The target is a bacterial addiction module antidote protein of the HigA family, or possibly one domain of it: MVTAHALAIDLRVPAPRINDIVRERRSITPDTALRLARYFGTTPQFWLNLQSSFDLRKAEREVGDKVAKEVRPMSRAA

The starting binder is a three-helix miniprotein of 87 residues: SERRRRAEEIIREMFEVIDEMAELALELQRGGRGRRRKLRRLRRALRRFYRLADELEELMRDPEIAEEFGEYYDELREPIEDWRDFR

This is the structural model for those sequences.
């Protein structure tokens, strides 16, 4: 059984002071993803997923318990 | 155990490297000076990510590690899909 507490601490670097700027939330664009993929030999999706991975991890930490309490999974019919 | 601690370390570092790569990619997208230096840093981060992923995959062969860290491993693999197929 795992509480990802220790890992969660490292996953979510505290946002820089709110008093200032939210990190520019620009997304990596498809054009950039295509260019970097060609340059480094990756897929374009690799680069698009970097931003999604960070955002999802942050959301899980911040609202995951709330979502688990508020949203009931759809029943999986056998 | 020592393998468990190592797996946790690797996972943490891999997420840190992901954040670094995303930031560098955004900086390159914005343009400006230092493009060659940023590309070099990004290449280095990508290589480090490869090395960490290879080590984590080896550790995941241990059933105890796979059970405990499997969801984190899946998160690292799914968003970055088929990482090992690129060279």
């Amino acid at each position: 059984m795992v509480t990802a507490h220790a890992l969660a601490i490292d996953l979510r670097v505290p946002a820089p002071r709110i008093n200032d700027i939210v990190r520019e939330r620009r997304s990596i664009t498809p054009d950039t993803a295509l260019r970097l993929a060609r340059y480094f030999g990756t897929t374009p999706q690799f680069w698009l997923n970097l931003q999604s991975s960070f955002d999802l991890r942050k959301a899980e930490r911040e609202v995951g318990d709330k979502v688990a309490k508020e949203v009931r999974p759809m029943s999986r019919a056998a | 155990s020592e393998r468990r601690r190592r797996a946790e370390e690797i996972i943490r570092e891999m997420f840190e490297v992901i954040d670094e790569m995303a930031e560098l990619a955004l900086e390159l997208q914005r343009g400006g000076r230092g493009r060659r230096r940023k590309l070099r840093r990004l290449r280095r981060a990508l290589r480090r990510f490869y090395r960490l992923a290879d080590e984590l995959e080896e550790l995941m062969r241990d059933p105890e590690i796979a059970e405990e860290f499997g969801e984190y491993y899946d998160e690292l693999r799914e968003p970055i899909e088929d990482w090992r197929d690129f060279r």

The site has a hydrophobic core made of the target's Phe40, Phe46, Trp47, Leu50 and Phe54. Around it lie polar target residues, including the stretch from Arg25 to Thr32 on one side and Arg57 on another. The binder's first helix reaches from that stretch to Arg57, its second covers target Phe40, and its third passes target Phe46 and Asn49.

Every structure and outcome here comes from a prediction model, and none has been measured. Mutations are always in the binder, and each variant is compared with the baseline, the best design up to that point.

## Variant 1

Glutamine in place of Glu23, methionine in place of Gln29 and isoleucine in place of Leu39 give a variant far inferior by the score. The model cannot place it reliably. In the baseline, binder Gln29 hydrogen-bonds to the backbone of target Ser27 and Thr29 and to the side chains of Thr29 and Thr32. Methionine has no amide to sustain that network, a plausible cause, although the change at 39 may also disturb contact with target Tyr39 and Phe40.

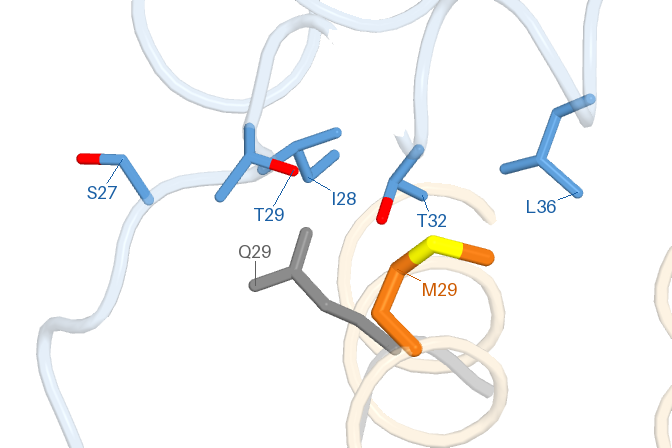
Methionine in place of Gln29 on the earlier pose, near target Ser27, Thr29 and Thr32, with the old side chain gray, the new one orange and target residues blue. Throughout, dashed lines are the polar contacts of just the one model drawn; the discussion ignores those that don't recur across predictions.

## Variant 2

With tryptophan in place of Arg12, glutamate in place of Leu26 and proline in place of Phe69, the design is inferior by the score. No dependable pose emerges. Of the three, only Leu26 has steady baseline contacts, against target Arg26, Ser27 and Ile28. A negative charge may suit that spot poorly, or the proline may distort the third helix.

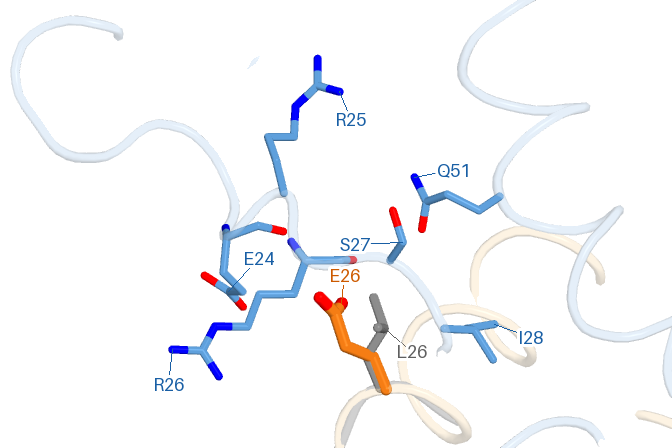
Glutamate in place of Leu26 on the earlier pose, beside target Arg26, Ser27 and Ile28.

## Variant 3

Arginine in place of Leu26, arginine in place of Glu75 and asparagine in place of Trp83 prove superior by the score, and all three enter the baseline. The binder shifts. Its Arg26 hydrogen-bonds to target Gln51 and lies against Phe54, using both its polar tip and its long stem. Position 75 trades a faint contact with target Arg57 for a salt bridge to Glu60. Where the tryptophan only grazed target Phe46, Asn83 rests against Thr42 and Phe46 and hydrogen-bonds to the Thr43 backbone. Any of these gains could contribute.

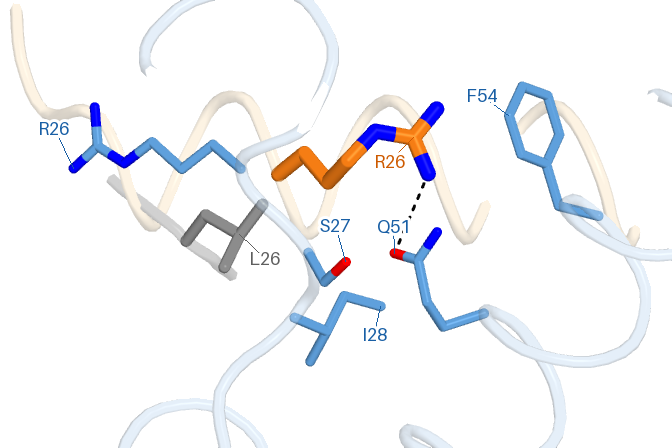
Arginine in place of Leu26, with target Ser27, Ile28, Gln51 and Phe54.

## Variant 4

Leucine in place of Ala22 and tyrosine in place of Gln29 leave the design far inferior by the score. Its pose is uncertain. Both mutations add bulk at the interface: leucine may crowd target Leu50, which the alanine touches, and a tyrosine ring is unlikely to reproduce the glutamine's hydrogen bonds.

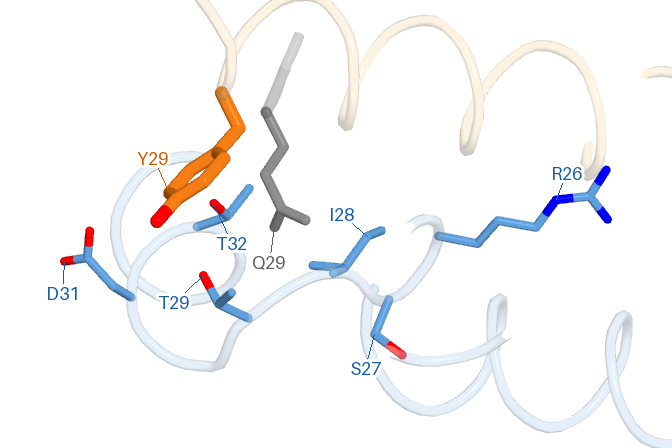
Tyrosine in place of Gln29, with target Ser27, Thr29 and Thr32.

## Variant 5

Next come arginine in place of Gln29 and alanine in place of Glu78, an inferior pair by the score. Arg29 keeps the hydrogen bond to the target's Ser27 backbone but merely leans on Thr29 and Thr32. Position 78 skims target Asn49 either way, so the lost hydrogen bonds are the likelier cause. Arginine can only donate them, whereas glutamine both donates and accepts.

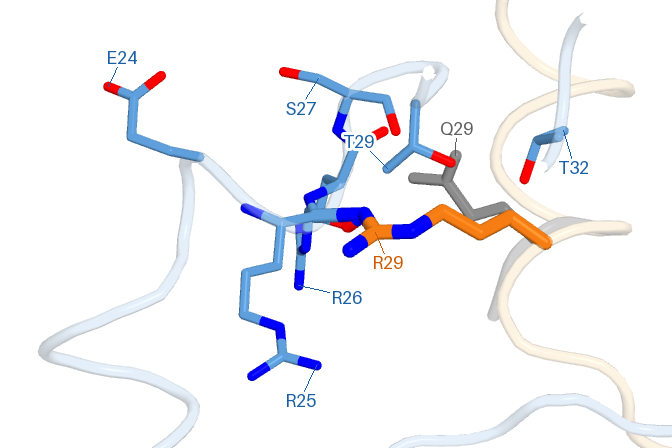
Arginine in place of Gln29, with the old binder laid onto the new pose, near target Ser27, Thr29 and Thr32.

## Variant 6

The variant with leucine in place of Phe15, glutamate in place of Gln29 and leucine in place of Asp82 is far inferior by the score. The model settles on no trustworthy arrangement. Glutamate has glutamine's shape but cannot donate a hydrogen bond to a backbone carbonyl. The baseline contacts of Phe15 with target Arg57 and of Asp82 with target Thr43 are also at stake.

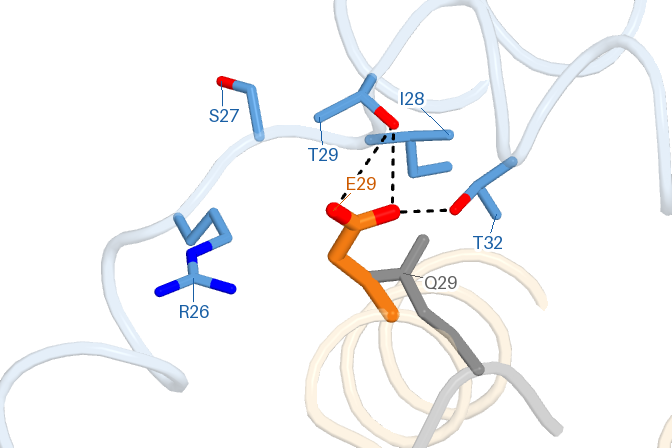
Glutamate in place of Gln29, with target Ser27, Thr29 and Thr32.

## Variant 7

Methionine in place of Phe15, proline in place of Ala25 and arginine in place of Leu46 turn out inferior by the score. The pose moves, and Met15 only brushes target Arg57. Pro25 meets target Leu36 and Trp47 instead of Ile28, but may strain the first helix. Arg46 gives up the leucine's close contact with target Phe40 and Phe46, probably because a charge is unwelcome among those rings.

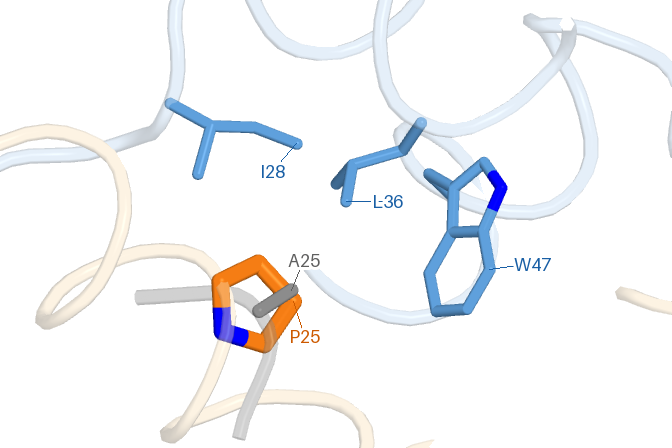
Proline in place of Ala25, with target Ile28, Leu36 and Trp47.

## Variant 8

Aspartate in place of Arg30 and valine in place of Arg43 are together inferior by the score. Asp30 replaces a like-charge encounter with target Arg26 by a salt bridge, and Val43 still touches target Phe40. The contacts do not explain the decline. One possibility is that both new residues form helices less readily than arginine.

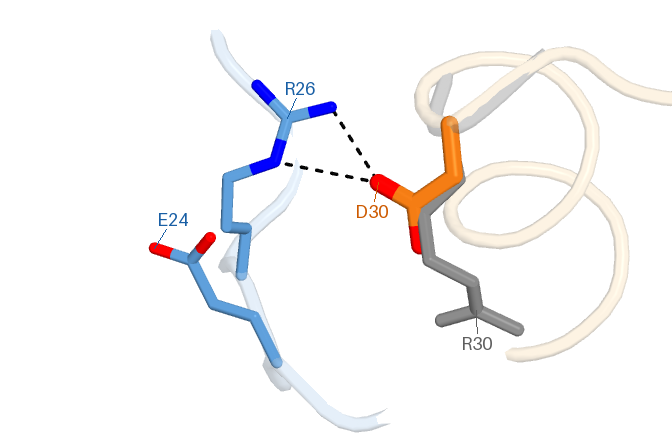
Aspartate in place of Arg30, with the old binder laid onto the new pose, near target Glu24 and Arg26.

## Variant 9

Lysine in place of Arg26, alanine in place of Leu28 and serine in place of Arg75 make the design far inferior by the score. No reliable pose remains. Lysine keeps the charge but lacks arginine's flat, multi-donor tip, which may matter beside target Gln51 and Phe54. Serine cannot form the salt bridge to target Glu60, and alanine removes bulk near target Leu36.

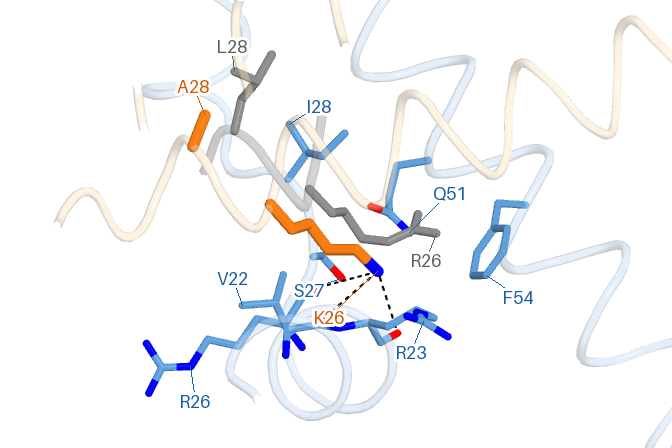
Lysine in place of Arg26 and alanine in place of Leu28, with target Ser27, Ile28, Gln51 and Phe54.

## Variant 10

With aspartate in place of Glu78 and serine in place of Pro79, the variant is about level by the score, and the baseline stays. Position 78 still grazes target Asn49, and Ser79 sits against target Phe46 as the proline does. Neither original side chain appears essential in this setting.

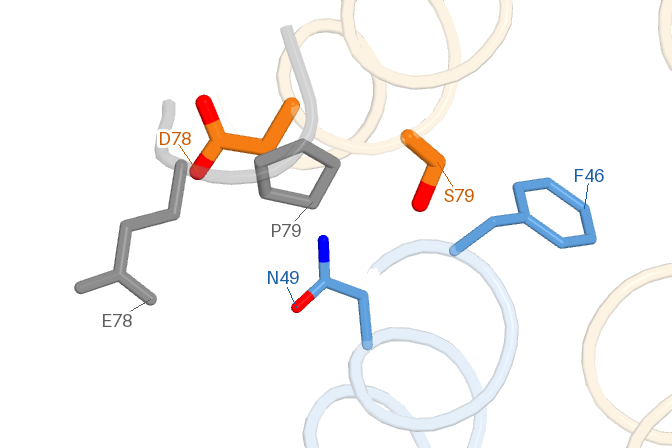
Serine in place of Pro79 and aspartate in place of Glu78, with target Phe46 and Asn49.

## Variant 11

Leucine in place of Ile18 and asparagine in place of Arg75 yield an inferior design by the score. Leu18 preserves the contact with target Leu50, while the short, neutral Asn75 makes no lasting contact. The missing salt bridge to target Glu60 is the most apparent explanation.

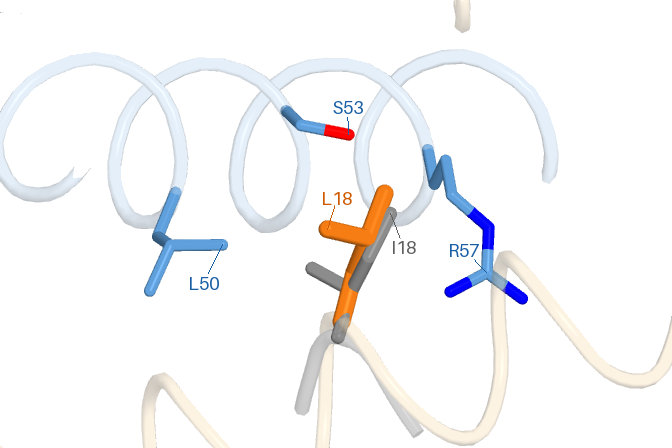
Leucine in place of Ile18, with target Leu50, Ser53 and Arg57.

## Variant 12

Combining tryptophan in place of Ile18, glutamate in place of Ala25 and glutamate in place of Asp85 is far inferior by the score. The binder's placement becomes doubtful. Tryptophan may be too large for the space at target Leu50, and Glu25 would bring a charge against hydrophobic target Ile28. Position 85 has no steady baseline contact and is a weaker suspect.

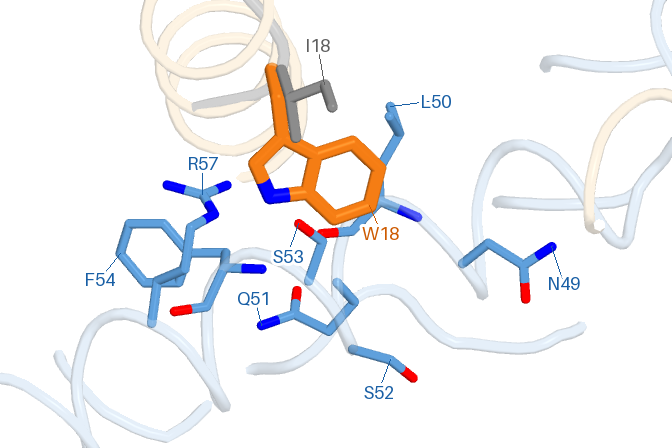
Tryptophan in place of Ile18 on the earlier pose, near target Leu50, Ser53 and Phe54.

## Variant 13

Alanine in place of Glu8, glutamate in place of Arg30 and methionine in place of Leu46 are superior by the score, and this trio is carried forward. The pose adjusts. Met46 keeps target Phe40 and reaches Trp47 instead of Phe46, its flexible nonpolar chain apparently suiting the aromatic cluster. Glu30 hardly meets target Arg26 but removes the like-charge pairing there, while Ala8 has no steady contact. The credit cannot be divided among them.

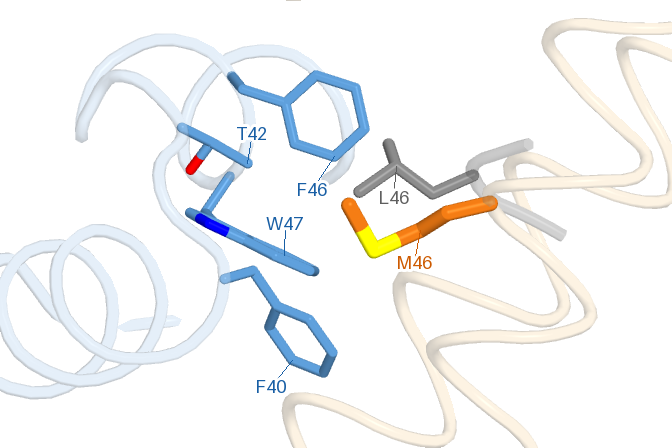
Methionine in place of Leu46, with target Phe40, Phe46 and Trp47.

## Variant 14

Asparagine in place of Asp19 and aspartate in place of Glu30 come out inferior by the score. Neutral Asn19 loses the salt bridge to target Arg57 and keeps only glancing contact with it and Phe54. Asp30 gains a bridge to target Arg26, yet, as in variant 8, that bridge accompanies a decline. The charge at 19 may be worth more.

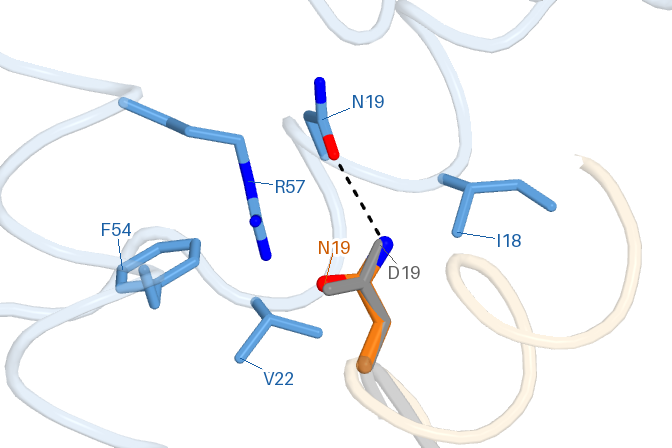
Asparagine in place of Asp19, with the old binder laid onto the new pose, near target Phe54 and Arg57.

## Variant 15

Valine in place of Ala22 and proline in place of Glu78 give a superior variant by the score, which becomes the baseline. Val22 spans target Leu50 and Phe54, where alanine reached only Leu50. It seems to fill a small hydrophobic space that the leucine of variant 4 may have overfilled. Pro78 settles against target Asn49, binder Pro79 contacts target Phe46 and Leu50, and binder Arg26 gains a salt bridge to target Asp55. Either mutation could underlie the improvement.

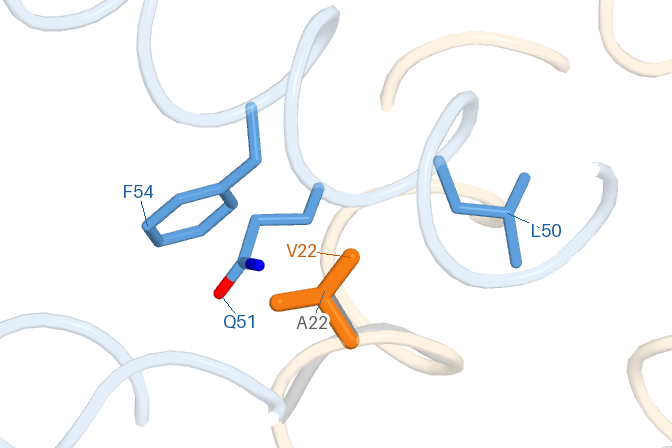
Valine in place of Ala22, with the old binder laid onto the new pose, near target Leu50, Gln51 and Phe54.

## Variant 16

With valine in place of Arg4, serine in place of Glu23 and glutamate in place of Leu42, the result is far inferior by the score. The model finds no convincing pose. Positions 4 and 23 have little or no baseline contact, whereas Leu42 nestles against target Phe40 and Trp47. Burying a carboxylate there is the probable problem.

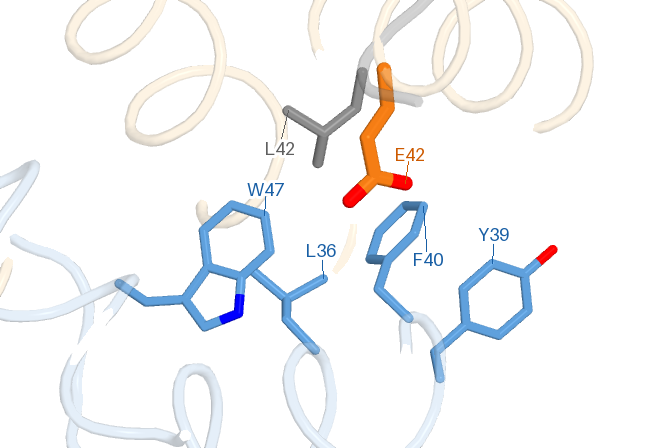
Glutamate in place of Leu42 on the earlier pose, near target Leu36, Phe40 and Trp47.

## Variant 17

Valine in place of Ala25 and glutamine in place of Arg75 are inferior by the score. Val25 adds target Leu36 to the alanine's contacts with Ile28 and Trp47, but nearby binder Arg26 and Glu27 lose contact with target Ser27 and Arg25, respectively. Gln75 forfeits the bridge to target Glu60, echoing variant 11, so valine itself is hard to judge.

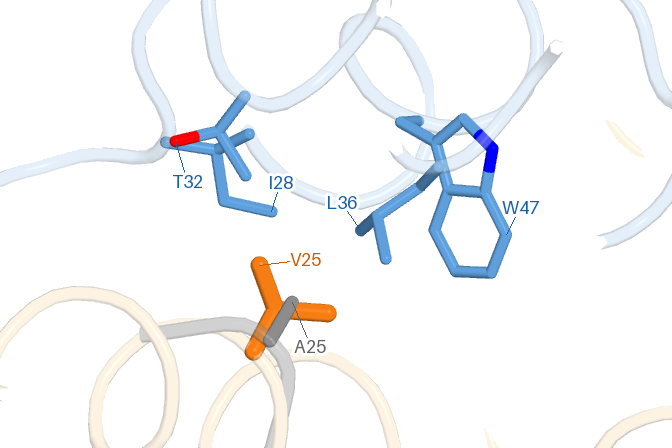
Valine in place of Ala25, with target Ile28, Leu36 and Trp47.

## Variant 18

Glutamate in place of Phe15 and arginine in place of Glu30 produce a design inferior by the score. The binder moves. Glu15 stays against target Arg57 and gains a backbone hydrogen bond, but forms no salt bridge. Arg30 gives up the bridge that Glu30 now makes with target Arg25 and lies against target Asp20 and Glu24 instead. Losing either that bridge or the aromatic ring could be responsible.

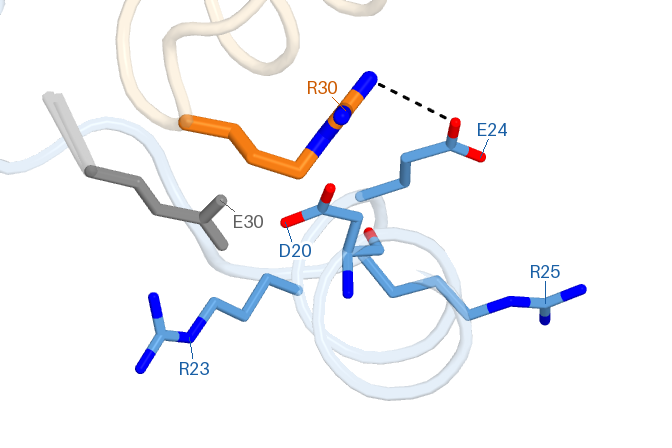
Arginine in place of Glu30, with target Asp20, Glu24 and Arg25.

## Variant 19

Phenylalanine in place of Leu42 and glutamine in place of Asp82 are far inferior by the score. Phe42 retains target Phe40 and Trp47, though binder Met46 loses Trp47, perhaps displaced by the ring. Gln82 stays against target Gln45 and Phe46, exchanging a hydrogen bond to Asn49 for an additional one to Thr43. These modest changes do not account for so large a drop.

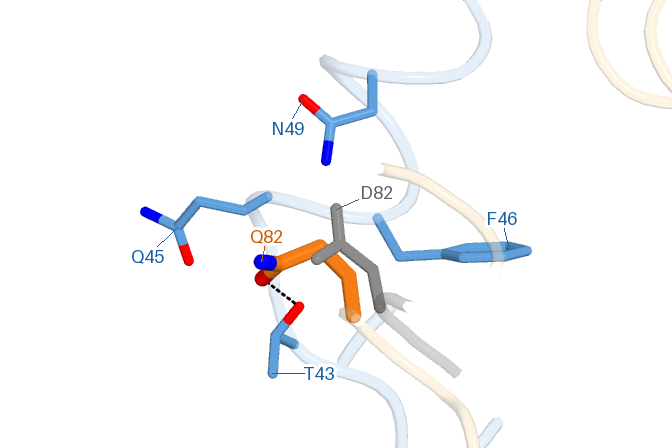
Glutamine in place of Asp82, with target Thr43, Gln45, Phe46 and Asn49.

## The resulting design

Variant 15 is the overall best, far superior to the start by the score and with a confidently predicted interface. It carries Ala8, Val22, Arg26, Glu30, Met46, Arg75, Pro78 and Asn83.

Its sequence is: SERRRRAAEIIREMFEVIDEMVELARELQEGGRGRRRKLRRLRRAMRRFYRLADELEELMRDPEIAEEFGEYYDRLRPPIEDNRDFR

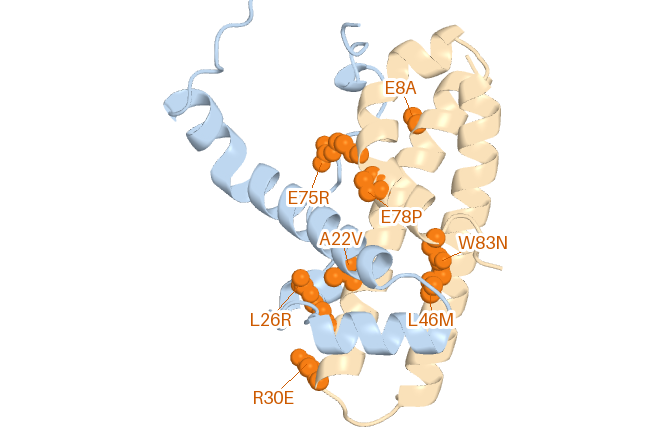
The final complex, with the target pale blue, the binder pale orange and side chains that differ from the start as orange spheres.

## What this target wants

The predictions favor moderately sized nonpolar side chains over the target's hydrophobic core: binder Ile18 and Val22 on target Leu50, Ala25 against Ile28 and Trp47, and Leu42 and Met46 among Phe40 and Trp47.

Around that core they favor specific polar partners. Binder Gln29 hydrogen-bonds to target Ser27, Thr29 and Thr32, and every variant replacing it is inferior. Binder Arg26 pairs with target Gln51 and Asp55, Arg75 with Glu60, and Glu30 with Arg25. Binder Asp19 and Phe15 both engage target Arg57, while Asp82 and Asn83 cover the edge around target Phe46.

The predictions disfavor charges at binder positions 25, 42 and 46, large rings at 18 and 42, and neutral replacements at 19 and 75. Because mutations always arrive in groups, each of these preferences is an inference, and an added contact alone is no assurance of stronger predicted binding.